An arginine on a loop of the target, a bacterial acylneuraminate cytidylyltransferase, meets both chains of our starting antibody Fv through hydrogen bonds and a salt bridge. Every structure and effect on binding discussed here comes from computation, and none from a laboratory test.

The target sequence: MSAQARPKVVGIIQARMGSTRLPGKVLADIEGEPMLVRTFERSRRASSLDDLVIATTDENADAPVAELCQERGYSCFRGHPTDVLDRYYQAAKAVGAEVIVRITADCPLIDPEVVDRTVEAFLEAHPEVDFVANRWPAKRTYPIGLDVEVCSFEALERAWREAPPGYAREHVMPYLFEE

The starting design: VH: EVQLVESGGGLIQPGGSLRLSCVVSGFTSSIYTDSWIRQAPGKGLEWVSVILPRDYTFYADSVKGRFTISRDSSQNTLYLQMNSLRAEDTAVYYCARDDEDTTAWGQGTLVTVSS VL: DIQMTQSPSPLSASVGDRVTITCQASQDILSLLNWYQQKPGKAPKLLIHDASSLEAGVPSRFSGSGSGTDFTFTISSLQPEDIATYYCQQGFNLPPTFGGGTKVEIK

Modelled complex:
């Protein structure tokens, strides 16, 4: 009966070369493959994701990330160097995402089942809830390093329009998390 | 006990070449970034070059085209090939290795470029 | 390359004084800034990463703050062993770049 397609769910992995502690960490070798590749390949096993995109910056220093994506055939979006919220928003818009799953590039142990459960929790609670995470500060349900955040495109777009400069734009989800 | 020991410094005339070496011992992390940093006498620190995981390299504008960073992971040795040396390259050259938890520096080797 | 402008340099203070060093980046670097300490005749030592996070074993009298282009390093109560030159260093873009340093002396 339901010819109603479920929304397009897109994972977006942010990745940059710059780091104060370990520059180039996203490309570090993890048992023969770059960390970013490990994160991407493990994340794409999540059956809830319709697409998976790597979001990096348009800075020349981040060209190695884009080159890796080209080499491996990964979708890659290059956006704003410092406005991380805008980078996510523009990447999501470009691929027609209706639901966004935020994944960080340094999560090579990401569990596809955790991704799927988090997406399913979101889809079940939406439209009453615009945002779901597996690491709510007052209650954590999963180990550190497996954090997954899910929001609707409408909520991401609202955050993009309304979030003040600074922390909320650098870390993407805090505006939604606190609302 | 992580130790980094630089060698290969010395006195050289302008236009000359030197190759610096840095031998790393006691390091256990498999993921790391290596750097050369220099300090002219009485001056501040200047990041010269970095070599990242998968051997991606970056250089300060002042040394691009003249210096080349490389490493031999099987010997835990970092190199800096310095060509077309100039008086302003005179400095103590440090090697450094970083991972998520540790930043370790060598004690430096002096390079003097003088006619 | 991103320019890092550091002040003051040099600085003289008494034991127990609050010492403040500032660092200004030529462009937005988020919070991706390190603070190093270099004692005379020694290699630099990392004290603070990501603007405000202390390295393990670093005394709590050291602190850092700031984001964007303006950053501050503070020693809440200067000790004799804090005689050193302090450098900021941006980790936003490659290659990293250092500030000019602030030499701290005890009078």
């Amino acid at each position: 009966m339901s010819a109603q397609a479920r929304p397009k769910v897109v994972g977006i992995i942010q990745a940059r070369m710059g780091s104060t502690r370990l520059p180039g960490k996203v490309l570090a070798d993890i048992e023969g493959e770059p960390m970013l590749v490990r994160t991407f390949e493990r994340s794409r096993r999540a059956s809830s994701l319709d697409d998976l995109v790597i979001a990096t910056t348009d800075e020349n220093a981040d060209a190695p990330v884009a080159e890796l994506c080209q080499e491996r055939g990964y979708s890659c979006f290059r956006g704003h160097p410092t406005d991380v919220l805008d980078r996510y928003y523009q990447a999501a818009k470009a691929v027609g995402a209706e639901v966004i799953v935020r994944i960080t590039a340094d999560c090579p142990l990401i569990d596809p089942e955790v991704v799927d459960r988090t997406v399913e929790a979101f889809l079940e609670a939406h439209p009453e809830v615009d945002f779901v995470a597996n690491r709510w500060p007052a209650k954590r349900t999963y180990p550190i390093g497996l954090d997954v955040e899910v929001c609707s495109f409408e909520a991401l777009e609202r955050a993009w329009r309304e979030a003040p400069p600074g922390y909320a734009r650098e870390h993407v989800m805090p505006y939604l998390f606190e609302e | 006990e992580v130790q980094l020991v630089e060698s290969g410094g010395g006195l050289i005339q302008p236009g000359g070449s030197l190759r610096l070496s840095c031998v790393v011992s006691g390091f256990t992390s498999s993921i790391y970034t290596d750097s050369w940093i220099r300090q002219a006498p009485g001056k501040g620190l200047e990041w010269v070059s970095v070599i990242l995981p998968r051997d991606y390299t970056f250089y300060a504008d002042s040394v691009k085209g003249r210096f080349t960073i490389s490493r031999d992971s099987s010997q835990n040795t970092l190199y800096l090939q310095m060509n077309s040396l100039r008086a302003e390259d005179t400095a103590v050259y440090y090697c450094a290795r970083d991972d998520e938890d540790t930043t370790a520096w060598g004690q430096g080797t002096l390079v003097t470029v003088s006619s | 390359d991103i320019q890092m402008t550091q002040s003051p340099s040099p600085l003289s203070a008494s034991v127990g004084d609050r010492v403040t060093i500032t660092c200004q980046a030529s462009q937005d670097i988020l919070s991706l800034l390190n603070w190093y300490q270099q004692k005379p005749g020694k290699a630099p030592k990392l004290l603070i990463h990501d603007a405000s996070s202390l390295e393990a074993g670093v005394p709590s009298r050291f602190s850092g703050s700031g984001s964007g282009t303006d950053f501050t390093f503070t020693i809440s109560s200067l000790q004799p062993e804090d005689i050193a030159t302090y450098y900021c260093q941006q980790g936003f873009n490659l290659p990293p770049t250092f500030g000019g340093g602030t030499k701290v002396e005890i009078k």

Numbering is sequential along each chain. Binder residues are marked VH or VL, and unmarked residues belong to the target. The arginine is Arg21, and the starting design is our first running best.

If we change VL glycine 91 to asparagine, in CDR-L3, does predicted binding go down?

Result: Yes, it drops steeply. VL Gly91 makes a backbone-to-backbone hydrogen bond with Ser19, whereas the variant has no reliable placement on the target. With two backbones this close, there is probably little room for asparagine's side chain.

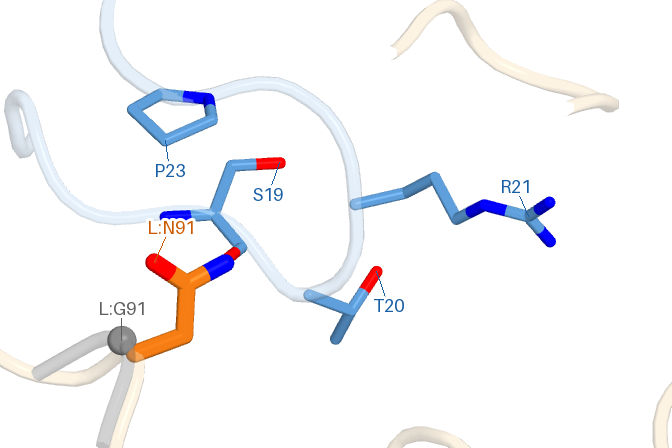
VL glycine 91 to asparagine beside Ser19, Thr20, Arg21 and Pro23, with the old side chain gray, the new orange and target residues blue. Only one of the repeated predictions is pictured each time, with dashes for its possible hydrogen bonds; the text goes by what most predictions agree on, which may be fewer bonds.

Take VH leucine 52 to alanine, arginine 54 to glutamate and threonine 102 to isoleucine. Is predicted binding increased, decreased or unchanged?

Result: Greatly decreased. In CDR-H2, VH Leu52 rests on Pro23 and Gly24, and VH Arg54 on Leu27 and Pro34; VH Thr102 only grazes Arg21. Reversing the charge might relieve repulsion from nearby Arg72, but the variant cannot be confidently placed, and the three effects cannot be separated.

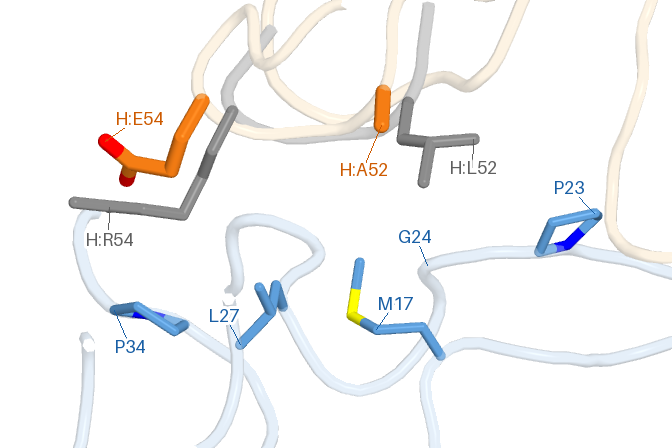
VH arginine 54 to glutamate and leucine 52 to alanine, laid onto the earlier pose near Pro23, Gly24, Leu27 and Pro34.

Would a variant with VH glutamate 100 to valine, VH threonine 102 to tyrosine and VL leucine 33 to glutamine beat the running best?

Result: Probably not; it is predicted to fall far short. Valine cannot keep the salt bridge between VH Glu100, in CDR-H3, and Lys25, while the other two positions hardly touch the target. With no dependable pose, the cause stays open.

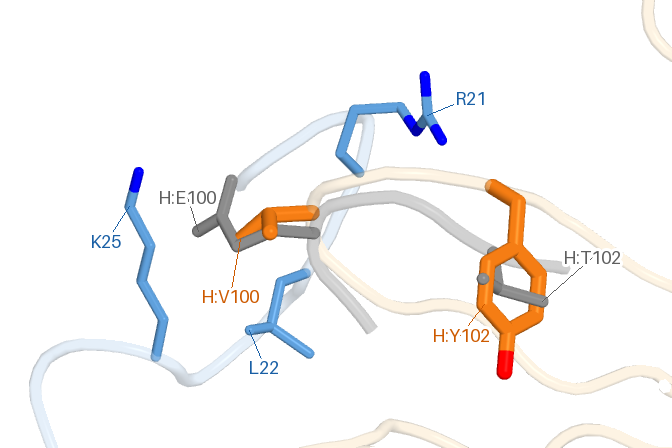
VH glutamate 100 to valine and threonine 102 to tyrosine near Arg21, Leu22 and Lys25.

Should we worry about VL leucine 32 to glutamate, in CDR-L1?

Result: No, it should enhance binding, by the prediction. Leucine simply lies against Thr20. Glutamate keeps that contact and adds a salt bridge with Arg16, which likely explains the gain, even as VL Asn34 loses its packing on Thr20. This becomes the running best.

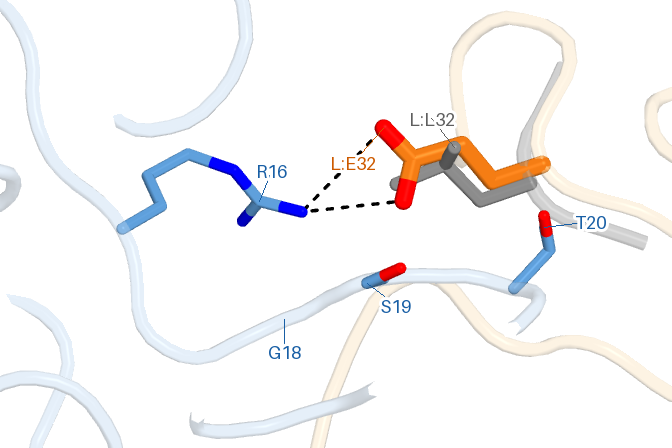
VL leucine 32 to glutamate beside Arg16, Gly18, Ser19 and Thr20.

Is the binder worse after VH threonine 33 to valine, proline 53 to tyrosine and aspartate 98 to alanine?

Result: No, it is predicted to bind better. In CDR-H1, VH Val33 trades a hydrogen bond to the Pro23 backbone for nonpolar contact with both Leu22 and Pro23. VH Pro53 sits on Gly24 and Ala28; tyrosine instead reaches Asp29, Glu33 and Pro34 and forms a backbone hydrogen bond with Leu27, plausibly using the amide hydrogen that proline lacks. VH Ala98, like the aspartate, only brushes Arg21 and Leu22. All three share the credit and carry forward.

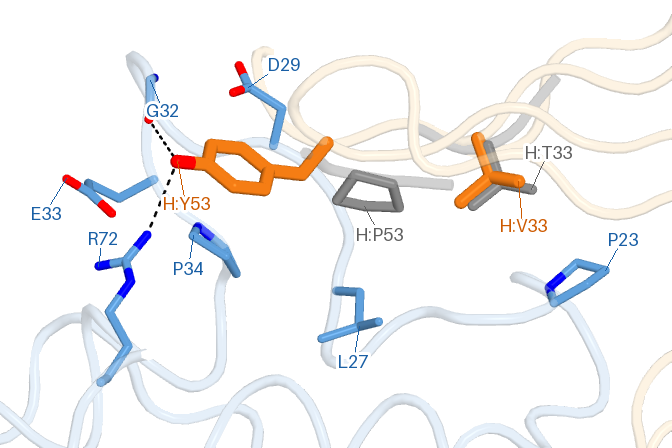
VH proline 53 to tyrosine and threonine 33 to valine near Pro23, Leu27, Asp29, Glu33 and Pro34, with the old binder laid onto the new pose.

If we introduce VH isoleucine 31 to valine, VL serine 31 to asparagine and VL leucine 94 to asparagine, does predicted binding fall?

Result: Yes, sharply. The shorter VH Val31 loses close contact with Ile30, and polar VL Asn94 gives up the leucine's packing on Met17 and Pro23. VL Asn31 loses a faint touch on Glu170. Thinner nonpolar contact is a plausible cause.

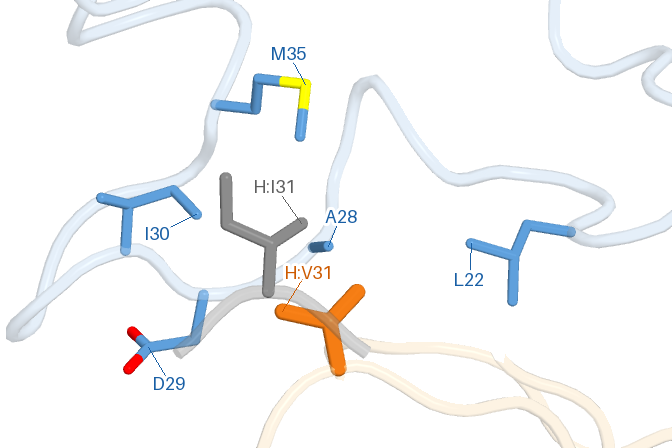
VH isoleucine 31 to valine near Leu22, Ala28, Ile30 and Met35.

How would you classify the predicted effect on binding of VH phenylalanine 58 to leucine, glutamate 100 to threonine and aspartate 101 to leucine?

Result: Increased. VH Leu58 only skims Met17, where phenylalanine packs on Met17 and Pro64. Both CDR-H3 positions keep their backbone hydrogen bonds to Arg21, the Lys25 salt bridge disappears, and VH Arg54 gains a backbone bond to Asp29. These contacts do not readily explain the improvement, but the trio joins the running best.

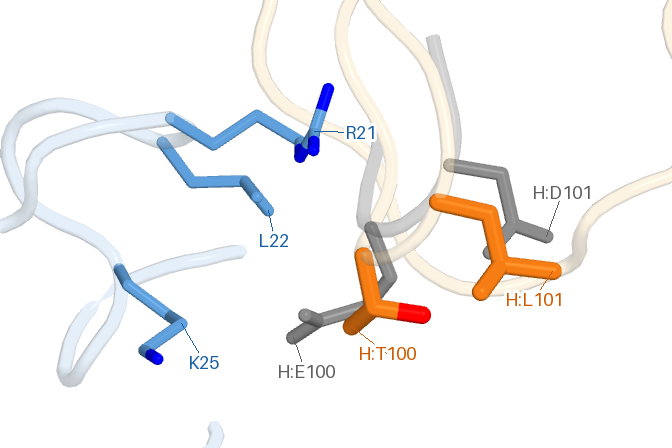
VH glutamate 100 to threonine and aspartate 101 to leucine near Arg21, Leu22 and Lys25.

Built with VH threonine 57 to serine, in CDR-H2, would the binder outdo the running best?

Result: Most likely, yes; predicted binding improves, and we keep the serine. Neither residue holds a steady contact with the target, and the bond from VH Arg54 to Asp29 is lost, so the contacts leave this gain unexplained.

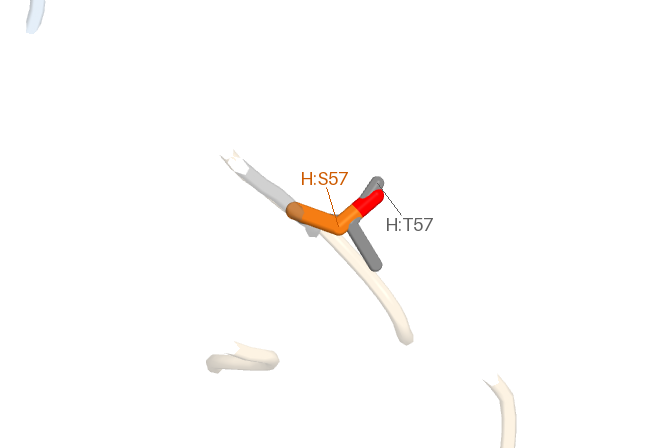
VH threonine 57 to serine, with no target residue close enough to be drawn.

Is there cause for concern in VH aspartate 99 to tyrosine, VL asparagine 34 to glycine and VL glycine 91 to alanine?

Result: Yes, binding is predicted to worsen greatly. VL Gly34 lacks the amide that bonds to the Thr20 backbone. VL Ala91 keeps the Ser19 bond and adds contact with Thr20, while VH position 99 stays marginal. Losing the asparagine may matter, though it is not tested alone.

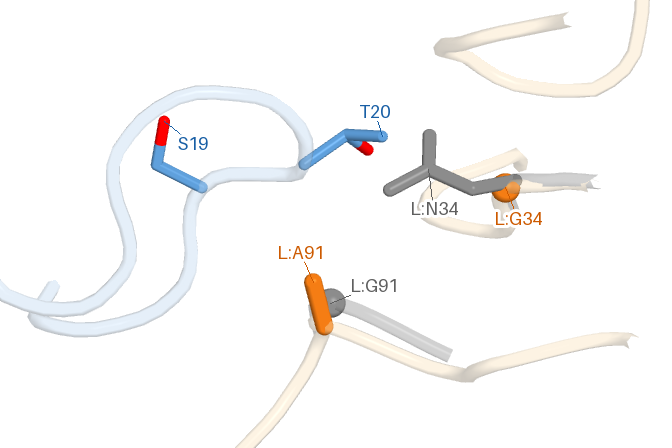
VL glycine 91 to alanine and asparagine 34 to glycine beside Ser19 and Thr20.

Does VH leucine 52 to tyrosine leave us with a poorer binder than the running best?

Result: Yes, a far poorer one in the prediction. Leucine fits against Gly24 and Leu27; tyrosine leaves Gly24 and meets Met17. Neighboring residues gain hydrogen bonds to Gly32 and Glu71, but VH Arg54 loses its salt bridge with Glu33. The larger ring seems to shift how CDR-H2 sits.

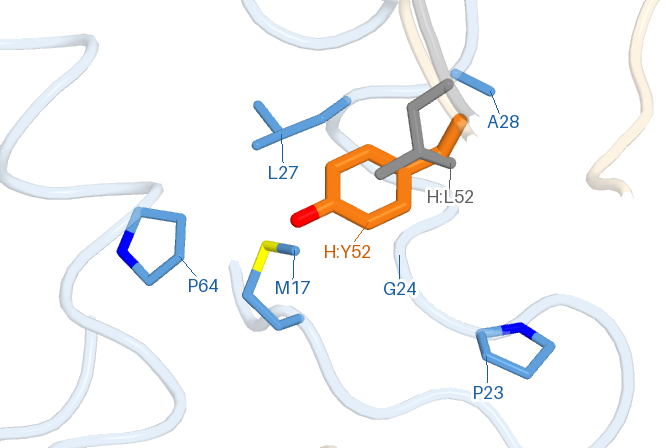
VH leucine 52 to tyrosine among Met17, Pro23, Gly24 and Leu27.

With VH tyrosine 32 to asparagine, VH valine 33 to arginine and VL glycine 91 to serine, does predicted binding go down?

Result: Yes, a long way, and no trustworthy pose remains. VH Tyr32 has little contact to lose, but arginine puts a long, charged side chain where valine meets nonpolar Leu22 and Pro23. Serine may also crowd the approach to Ser19.

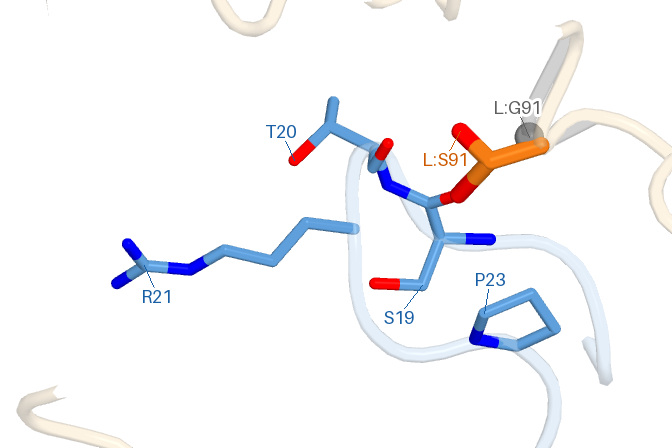
VL glycine 91 to serine beside Ser19, Thr20, Arg21 and Pro23.

Consider VH threonine 100 to aspartate, VL glutamate 32 to leucine and VL asparagine 93 to aspartate. Is predicted binding higher, lower or the same?

Result: Lower. VH Asp100 restores a salt bridge with Lys25, while VL Leu32 surrenders the one with Arg16. VL Asn93 hydrogen bonds to both Arg16 and Glu59; aspartate pairs with Arg16 but brings negative charge close to Glu59 and Asp62. A neutral amide probably suits these mixed charges better, although undoing the earlier glutamate could also account for the decline.

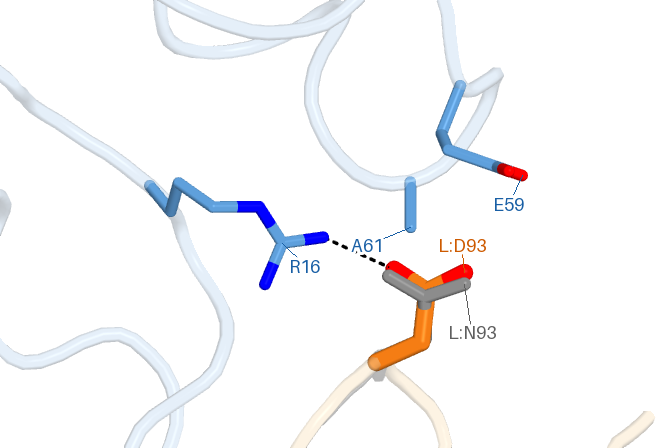
VL asparagine 93 to aspartate near Arg16, Glu59 and Ala61.

Would VH isoleucine 31 to tyrosine, VH tyrosine 32 to asparagine and VL phenylalanine 92 to serine surpass the running best?

Result: Probably not; predicted binding is far weaker, and the placement is uncertain. VH Ile31 nestles against Ile30 and Met35, VH Tyr32 is peripheral, and VL Phe92 covers Arg16, Pro81 and Thr82. Serine is too small to replace that ring, but blame cannot be assigned to one replacement.

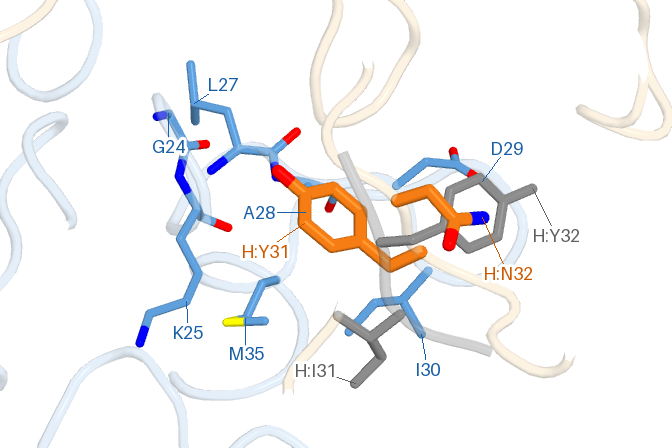
VH isoleucine 31 to tyrosine and tyrosine 32 to asparagine, laid onto the earlier pose near Ala28, Ile30 and Met35.

Need we be uneasy about VH leucine 52 to methionine, arginine 54 to serine and threonine 102 to glutamate?

Result: Yes, a large loss of binding is predicted. VH Met52 exchanges Leu27 for Met17. VH Ser54 loses the arginine's salt bridge with Glu33 and hydrogen bond to the Gly32 backbone, and VH Glu102, like threonine, scarcely reaches Arg21. The CDR-H2 losses are the likelier cause.

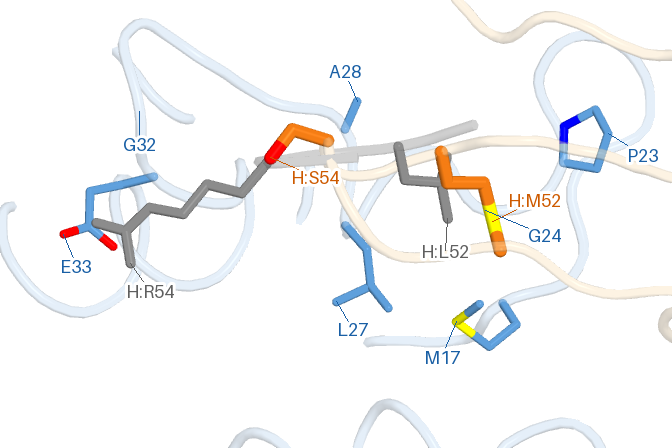
VH leucine 52 to methionine and arginine 54 to serine near Met17, Gly24, Leu27, Gly32 and Glu33.

Is the binder any worse for VL serine 31 to glycine, in CDR-L1?

Result: No, it is predicted to bind about the same. Serine only brushes Glu170 and glycine makes no lasting contact, so little seems at stake. The running best keeps its serine.

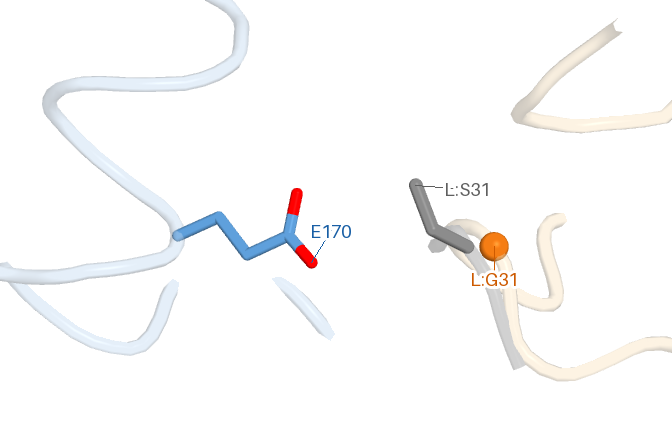
VL serine 31 to glycine near Glu170.

If we make VH tyrosine 53 to methionine, VH leucine 58 to threonine and VL asparagine 34 to leucine, does predicted binding decline?

Result: Yes, heavily. VH Met53 lies on Gly24, Lys25 and Ala28, without the tyrosine's Leu27 bond or its reach to Pro34. VL Leu34 still touches Thr20 but cannot hydrogen bond through its side chain, and VH Thr58 loses a slight contact with Met17. Either lost bond could contribute.

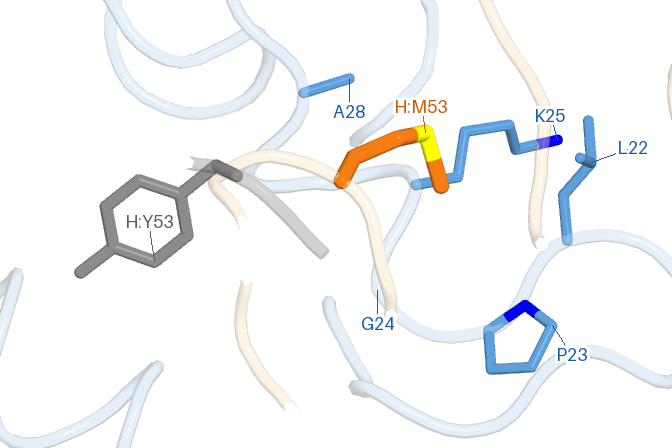
VH tyrosine 53 to methionine near Gly24, Lys25 and Ala28, with the old binder laid onto the new pose.

The overall best is the variant that introduces VH Ser57, which also carries VH Val33, Tyr53, Leu58, Ala98, Thr100 and Leu101 and VL Glu32. It is predicted to bind far better than the start, with a confidently modelled interface.

Its sequence: VH: EVQLVESGGGLIQPGGSLRLSCVVSGFTSSIYVDSWIRQAPGKGLEWVSVILYRDYSLYADSVKGRFTISRDSSQNTLYLQMNSLRAEDTAVYYCARADTLTTAWGQGTLVTVSS VL: DIQMTQSPSPLSASVGDRVTITCQASQDILSELNWYQQKPGKAPKLLIHDASSLEAGVPSRFSGSGSGTDFTFTISSLQPEDIATYYCQQGFNLPPTFGGGTKVEIK

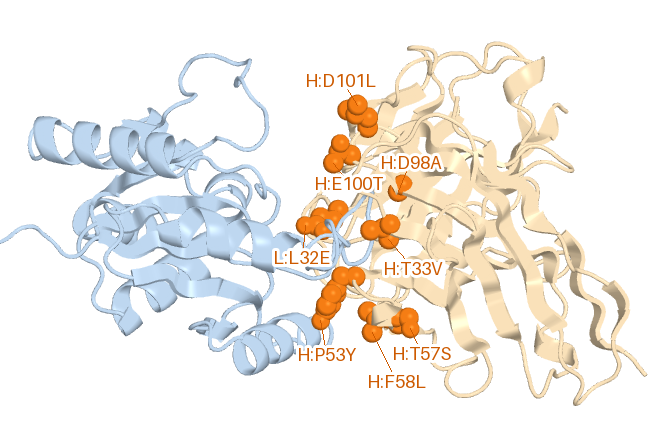
The whole final complex, with the target pale blue, the binder pale orange and side chains that differ from the start as orange spheres.

So what does this target want? Along the loop from Arg16 to Arg21, the predictions favor closely fitted polar partners: VL Glu32 for Arg16, glycine at VL 91 against Ser19, VL Asn34 and Asp50 for Thr20, and VL Glu55 with the CDR-H3 backbone for Arg21. Neutral VL Asn93 bridges Arg16 and Glu59, while VL Phe92 and Leu94 supply nonpolar cover.

From Leu22 to Met35, the predictions favor branched nonpolar side chains at VH 31, 33 and 52, tyrosine at VH 53, and arginine at VH 54 facing Glu33. A salt bridge to Lys25 appears dispensable. They argue against enlarging VL Gly91 or putting a bulky ring at VH 52 and, less firmly because those replacements come in groups, against removing the amide of VL Asn34 or placing charge at VH 33 or VL 93.